A phenylalanine on a β-strand sits in the middle of the site that this nanobody is modelled to grip. The target is a DUF4280 domain-containing protein from Negativicutes, possibly just one domain of it. All structures and binding effects here are predictions from computer-built interfaces, not measurements.

Target: MSKEYMTAMAMIKCSGATAPVPIPIQCPISHGVISCKTHLPLLNANDHIPLTNIMAFGTCKLIPPTPAGPAPCVPAIIMAWKSCDMHYFVGGAPALTKDSFLTCTFGGTIKFQ

Starting nanobody: EVQLQASGGGLVQAGGSLRLSCAASGRTFRIVAMAWFRQAPGKEREFVTAIGWRPDQTSYTDSVKGRFTISRDNAKNTVYLEMNSLKPEDTAVYYCATVLAGRAVIVLDPSQWDYWGQGTQVTVSS

In silico complex, binder last:
């Protein structure tokens, strides 16, 4: 396997964020596989839980604005990561690659930078 | 310790269908992924399909895509293989396998799977 697999602290962006500032993906409880390169936990397709794996991207242009300004990001992600490596399971689910993405229920797409 | 029991094999004509089951018992709470491998006479055991924790976390070898469907019932600790449009080249002993929590698995590699069932014979006549 020569594919680059994504780890905790890899930077992600949301297409719905008002500012194009990436944030680090989190993996507070490892699946038991650590990258030799970064010494950080490898991710899998199940690492899409709001406020555990995916933190807020600041403010969102896809949620209706408030009188005080753009709405805060509320990550609303119920589907697992797509475009994963189906030939390499980490903790019983496919590993994430650079091409993996999520869709937020407000219509945003979350990708690795 | 996990024990796997595969069943549902048999003799079927080409174009027919079979449904295999693999029931897990023992310390099943650690099972995170399950797979089917097959071994034809005189050949090495080869990967057929695997399923992760969620129903859509599936992998299939190219020769069975569109014909075979893996599914699992976590409440029963059982994995199923629906085999349709069977061909004589699908004739083999089918083995189920599982991997426990805490590691990665290259799904195509039989040596990476922790526990194996006895196997069930599938014979497809022309």

Numbering runs sequentially along each chain, without an antibody scheme. The phenylalanine is the target's Phe89. The nanobody's CDR3 forms backbone hydrogen bonds along this stretch, while CDR1 and CDR2 reach Phe89 and nearby loops. Each step mutates the template, meaning the best design so far, and is judged against it.

## Step 1: S59Q

Q: The nanobody's Ser59, in CDR2, rests against target Met86 and hydrogen-bonds to its backbone. What does S59Q do?

A: It is predicted to diminish binding sharply, leaving no reliable pose. Glutamine is probably too long for a spot where serine already reaches the backbone.

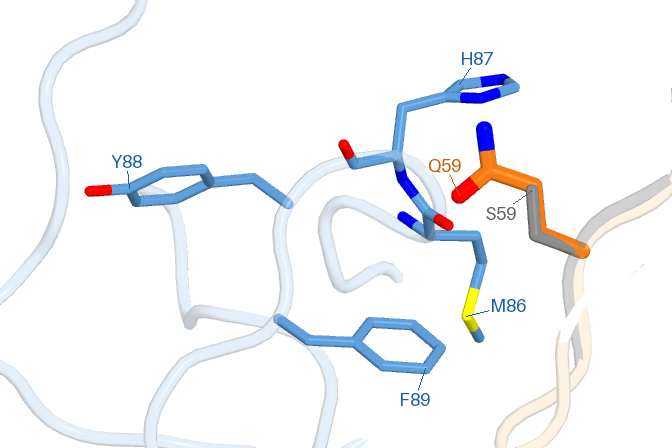
S59Q is overlaid on the earlier pose near target Met86 to Phe89, with the old side chain gray, the new one orange and target residues blue. Dashes in these pictures mark polar contacts in a single prediction; the text counts only contacts that most of the models share.

## Step 2: L108I

Q: Leu108 in CDR3 only grazes target His87. How does L108I fare?

A: The swap is predicted to boost binding and enters the template. Ile108 has no stable contact with the target, so the contacts do not explain the gain.

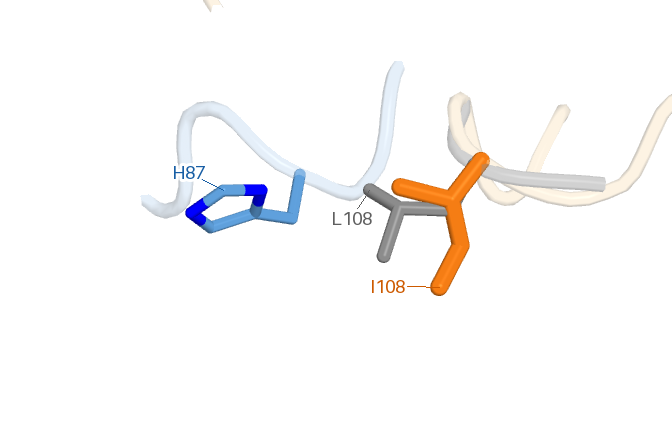
L108I is shown with target His87.

## Step 3: G102Y/A104P/I106S

Q: In CDR3, Gly102 brushes target His31 and Gly32, Ala104 nestles against Val33, Tyr88 and Val90, and Ile106 leans on Tyr88. What follows from G102Y/A104P/I106S?

A: Binding is predicted to diminish greatly, and the pose becomes uncertain. Tyrosine could crowd the target's loop, proline could distort the backbone pairing, and serine offers less hydrophobic surface, but these effects cannot be separated.

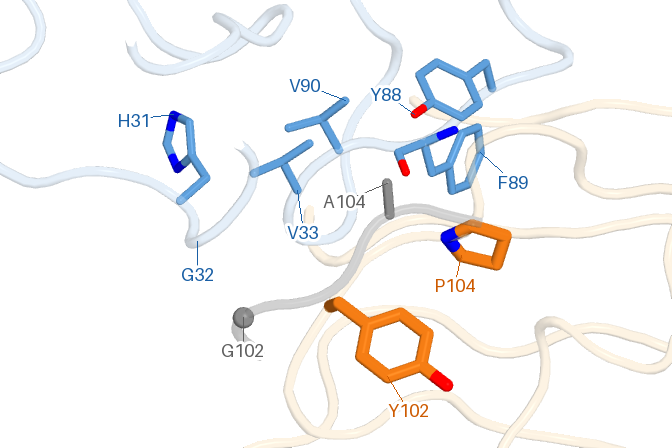
A104P and G102Y are overlaid on the earlier pose, with target His31 to Val33 and Tyr88 to Val90.

## Step 4: A33I/A104G/I106S

Q: Ala33 in CDR1 touches target Phe89, while Ala104 and Ile106 both meet target Tyr88. What about A33I/A104G/I106S?

A: The trio is predicted to diminish binding severely, with no dependable pose. Added bulk at Phe89 and lost packing at Tyr88 are both plausible causes.

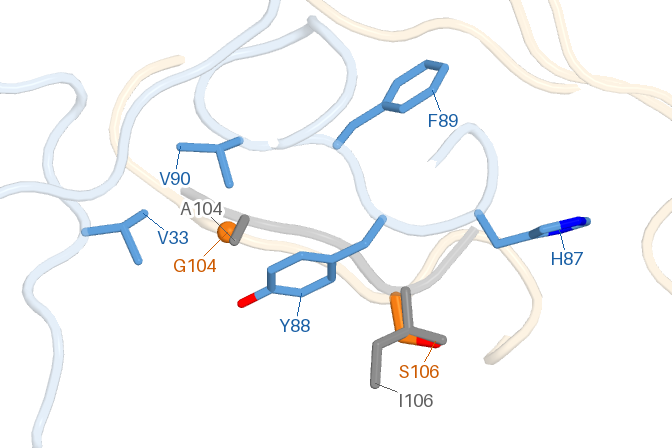
A104G and I106S are overlaid on the earlier pose, with target Val33 and His87 to Val90.

## Step 5: A104G

Q: Ala104 sets its methyl group among target Val33, Tyr88 and Val90. What does A104G do alone?

A: It is predicted to diminish binding. Glycine only skims Val33, Tyr88 and Phe89. The nanobody also loses Arg54's packing against target His48 and Arg103's backbone bond to target Gly91, suggesting that the methyl helps seat the loop.

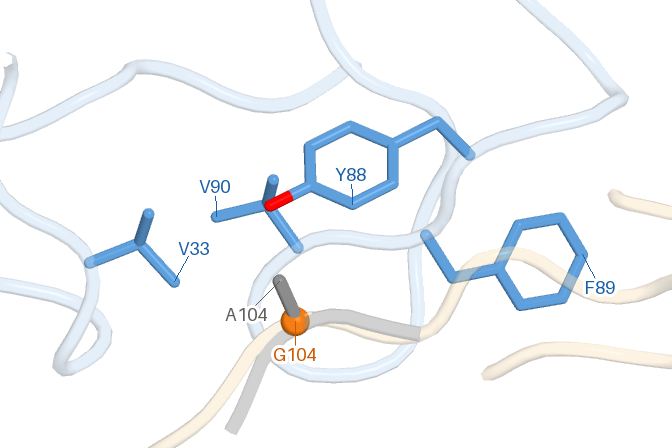
A104G is shown with target Val33 and Tyr88 to Val90.

## Step 6: P55V

Q: Pro55 in CDR2 has no lasting contact with the target. Does P55V matter?

A: Here it is predicted to diminish binding steeply, and no trustworthy pose emerges. Contacts offer no explanation, though proline's rigidity may help shape this version of CDR2.

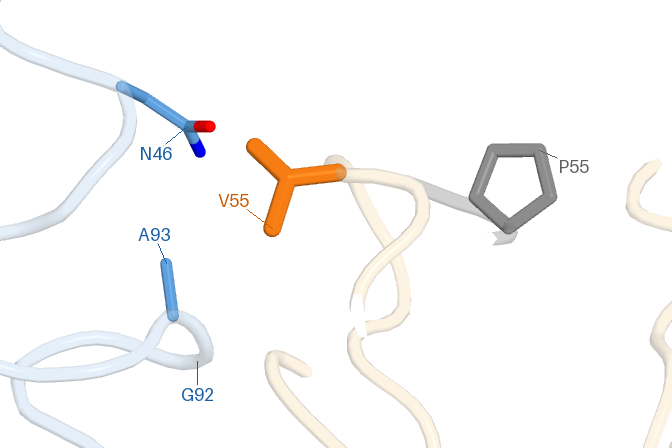
P55V is overlaid on the earlier pose, with target Asn46, Gly92 and Ala93.

## Step 7: G52F/R54Y/V107I

Q: In CDR2, Gly52 grazes target Phe89 and Gly92, and Arg54 hydrogen-bonds to Asn46 and His48, also lying against the latter. In CDR3, Val107 pairs with the backbone of target His87 and presses on His87 and Phe89. How does G52F/R54Y/V107I turn out?

A: The combination is predicted to diminish binding drastically, leaving the pose unresolved. A phenyl ring may not fit where glycine sat, but any of the mutations could contribute.

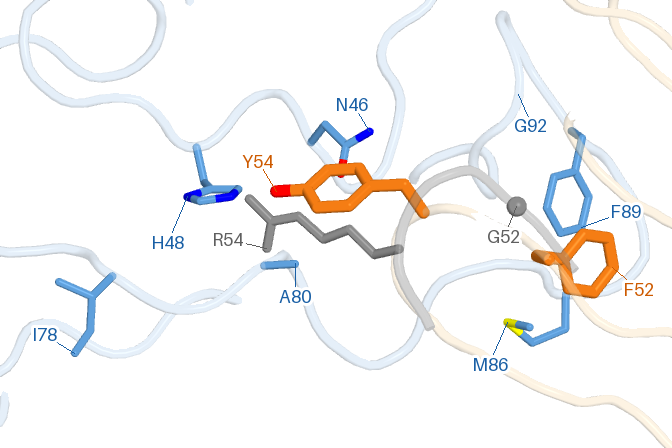
R54Y and G52F are shown with target residues including Asn46, His48, Phe89 and Gly92.

## Step 8: W53T

Q: Trp53 in CDR2 holds target Gly92 through a backbone hydrogen bond. What is the effect of W53T?

A: Threonine is predicted to boost binding, so it joins the template. Thr53 keeps the backbone bond, fits against Gly92 and adds a hydrogen bond to target Asn46. A small side chain with a hydroxyl seems to suit these loops better than a large ring.

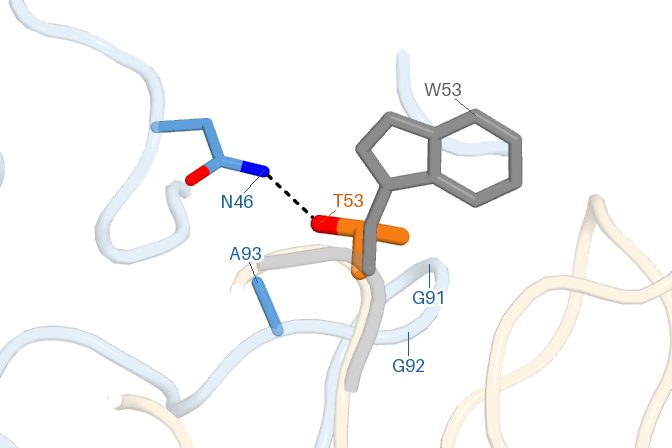
W53T is shown with target Asn46 and Gly91 to Ala93.

## Step 9: A104G

Q: Ala104 still sits against target Val33, Tyr88 and Val90. What does A104G do with Thr53 present?

A: Predicted binding is essentially unchanged, and the template keeps alanine. Glycine makes only faint contacts, and Arg103 again loses its backbone bond to target Gly91. The revised CDR2 may make this loss easier to bear.

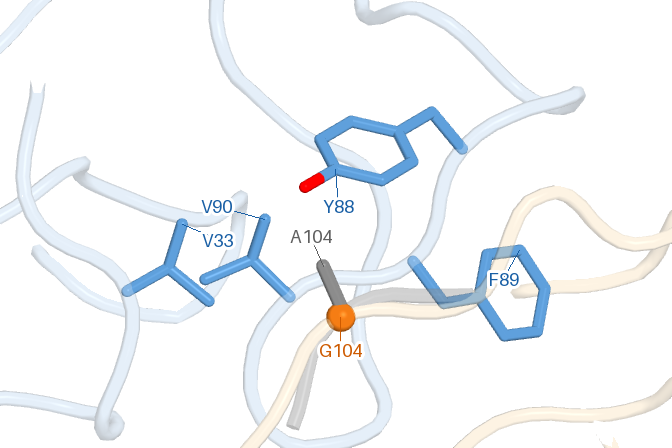
A104G is shown beside target Val33, Tyr88, Phe89 and Val90.

## Step 10: R54K/P55V/I108E

Q: Arg54 hydrogen-bonds to and lies against target Asn46 and His48, while Pro55 and Ile108 have no consistent target contact. What comes of R54K/P55V/I108E?

A: Together they are predicted to boost binding, and all are carried forward. Lys54 touches Asn46 and His48 only lightly, Val55 makes no lasting contact, and Glu108 rests on target His87 and hydrogen-bonds to it. A carboxylate is a natural partner for histidine, but its share of the gain is not isolated. The cost of P55V in step 6 appears to depend on its surroundings.

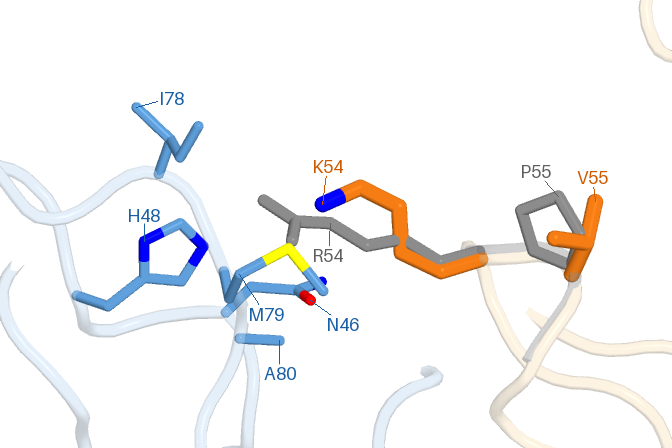
R54K and P55V are shown with target Asn46, His48 and Ile78 to Ala80.

## Step 11: V32T

Q: Val32 in CDR1 lies against target Gly91 and Gly92. How does V32T compare?

A: The mutation is predicted to boost binding and becomes part of the template. Thr32 keeps the Gly91 contact, with no new hydrogen bond to explain the gain. A polar group of similar size may suit the exposed backbone of these glycines.

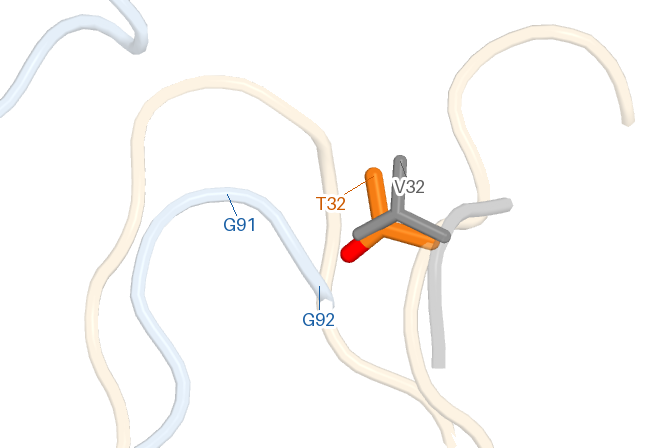
V32T is shown with target Gly91 and Gly92.

## Step 12: G102D

Q: Gly102 in CDR3 skims target His31, Gly32 and Val33. What happens with G102D?

A: Binding is predicted to diminish. Asp102 merely brushes His31 and Gly32, forming no bond to the histidine. The loop may need glycine's flexibility or small size here.

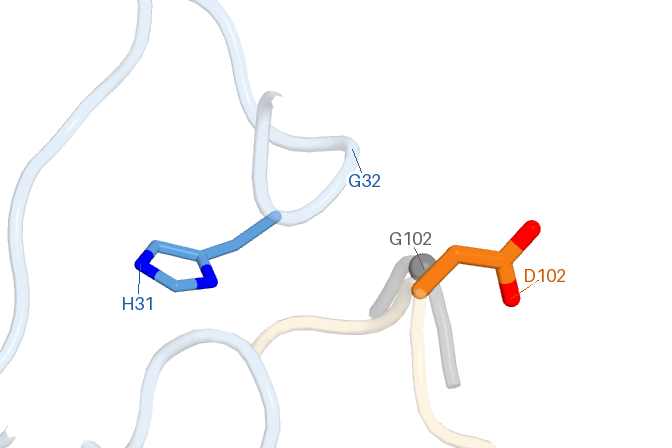
G102D is shown with target His31 and Gly32.

## Step 13: V107G

Q: Val107 bonds to the backbone of target His87 and covers His87 and Phe89. What does V107G bring?

A: It is predicted to diminish binding heavily, with no credible pose. Glycine could in principle keep the backbone bond, so the likely losses are valine's packing and its preference for an extended strand.

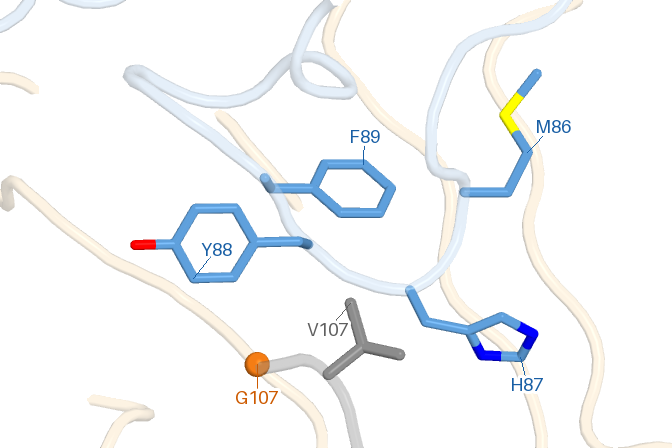
V107G is shown with target Met86 to Phe89.

## Step 14: A50N

Q: Ala50 in CDR2 now makes only glancing contact with target Phe89. How does A50N fare?

A: Asparagine is predicted to diminish binding. It still just grazes Phe89, while Ala33 loses its packing on that ring, Ser59 its bond to target Met86, and Ala104 its packing on target Val90. The larger, polar side chain probably nudges the interface out of place.

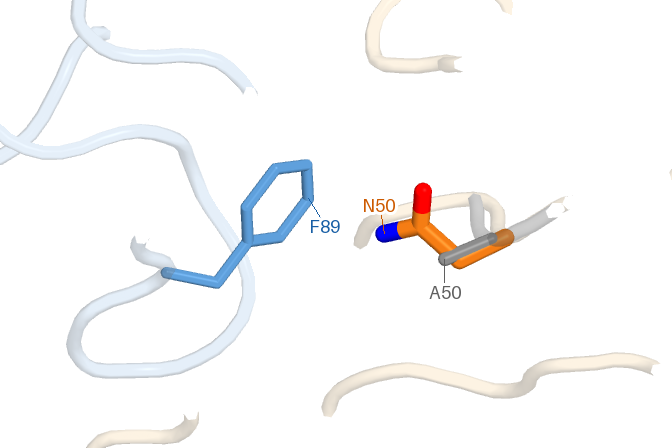
A50N is shown with target Phe89.

## Step 15: I51G/S59G/R103Y

Q: Ile51 in CDR2 brushes target Phe89, Ser59 touches and bonds to target Met86, and Arg103 in CDR3 pairs backbones with target Gly91. What results from I51G/S59G/R103Y?

A: The set is predicted to diminish binding greatly, and the pose is no longer reliable. The glycines may loosen CDR2, and serine's hydroxyl is gone, but no single mutation can be blamed.

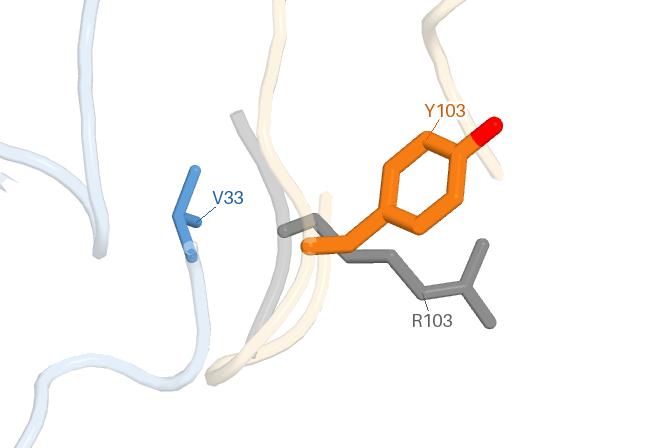
R103Y is overlaid on the earlier pose, with target Val33.

## Step 16: T32E

Q: Thr32 in CDR1 rests on target Gly91. What does T32E do?

A: This change is predicted to diminish binding. Glu32 still touches Gly91, so contacts alone do not explain it. A long, charged side chain may fit poorly against a glycine loop that offers no countercharge.

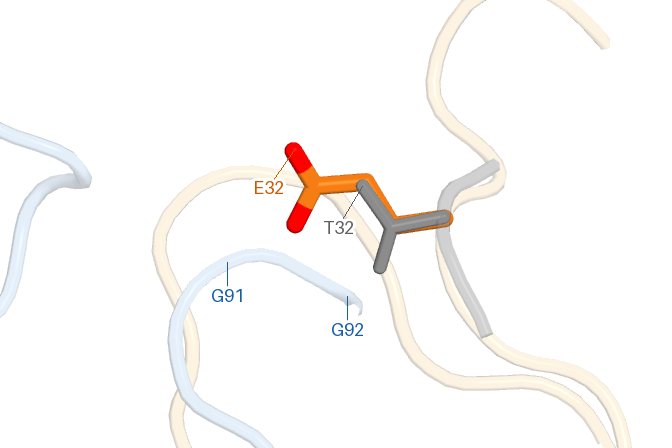
T32E is shown with target Gly91 and Gly92.

## Step 17: T53V

Q: Thr53 hydrogen-bonds to target Asn46, and both touches and pairs backbones with target Gly92. What is the outcome of T53V?

A: Binding is predicted to diminish sharply. Val53 retains the Gly92 contacts but loses the Asn46 bond. Valine nearly matches threonine in shape, which points to the hydroxyl as the important feature.

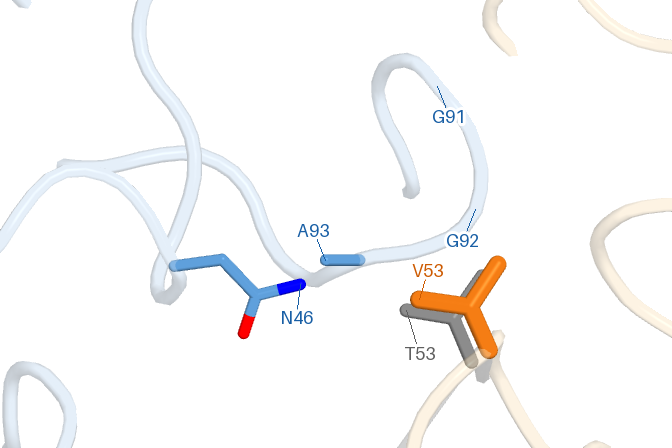
T53V is shown with target Asn46 and Gly91 to Ala93.

## Step 18: G102A

Q: Gly102 lies lightly against target His31, Gly32 and Val33. How does G102A compare?

A: The added methyl is predicted to diminish binding. Ala102 only grazes His31 and Gly32, and Ala104 loses its packing on target Val90. Since aspartate also fares worse, the issue is probably space or backbone shape more than charge.

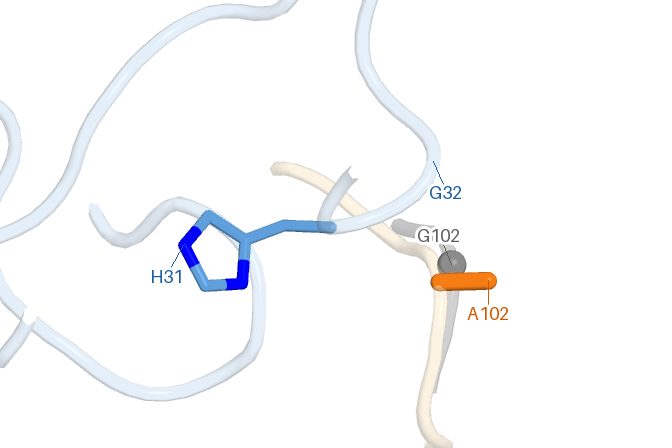
G102A is shown with target His31 and Gly32.

## Step 19: Q57G

Q: Gln57 in CDR2 hydrogen-bonds to target Asn46 and lies across Ala93 and Pro94. What follows from Q57G?

A: Glycine is predicted to diminish binding. It just skims target Phe89, Gly92, Ala93 and Pro94, and Thr53 loses its hold on Asn46 and Gly92. New contacts appear, from Ala50 to Phe89, Val55 to Gly92 and the Asp56 backbone to Asn46, but apparently do not compensate. Glutamine likely helps position CDR2.

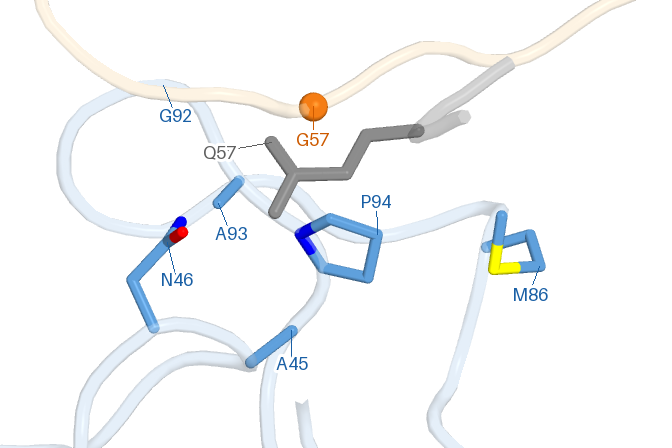
Q57G is shown with target Ala45, Asn46, Met86 and Gly92 to Pro94.

## The final design

The best design is the template from step 11, carrying V32T/W53T/R54K/P55V/L108E. It is predicted to bind far better than the starting nanobody, and its interface is modelled with confidence.

Final nanobody: EVQLQASGGGLVQAGGSLRLSCAASGRTFRITAMAWFRQAPGKEREFVTAIGTKVDQTSYTDSVKGRFTISRDNAKNTVYLEMNSLKPEDTAVYYCATVLAGRAVIVEDPSQWDYWGQGTQVTVSS

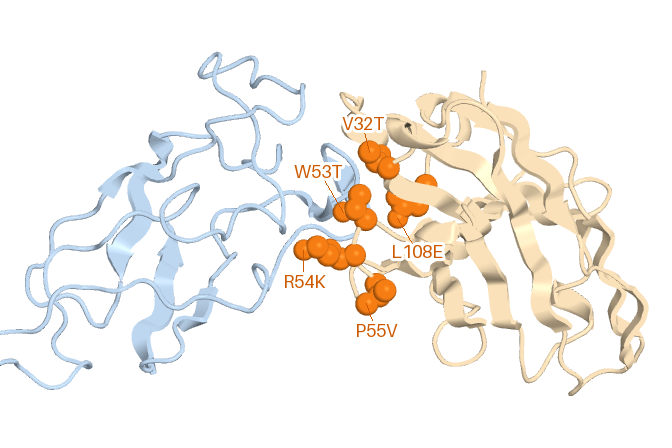
The final complex shows the target in pale blue and the nanobody in pale orange, with side chains that differ from the start as orange spheres.

## What this target wants

The predictions favor a CDR3 that pairs like a strand, with the backbones of Arg103, Val105 and Val107 bonded to target Gly91, Phe89 and His87. Hydrophobic side chains accompany this pairing: Val107 on His87 and Phe89, Ile106 on Tyr88, and Ala104 among Val33, Tyr88 and Val90. Glu108 adds a polar contact to His87, though it is tested only in combination.

Around the strand, they favor compact residues and well-placed polar groups. Nanobody Thr53 and Gln57 bond to target Asn46, Ser59 reaches the backbone of Met86, and Thr32 rests on Gly91. Alanines at nanobody positions 33 and 50 leave room for Phe89, and glycine is preferred at 102.

The models argue against enlarging nanobody positions 50, 59 or 102, placing glutamate at 32, removing the hydroxyl at 53, or trimming 57 or 107 to glycine. Mutations at 55 and 104 change their predicted effect with context, so they need to be reassessed in each new template.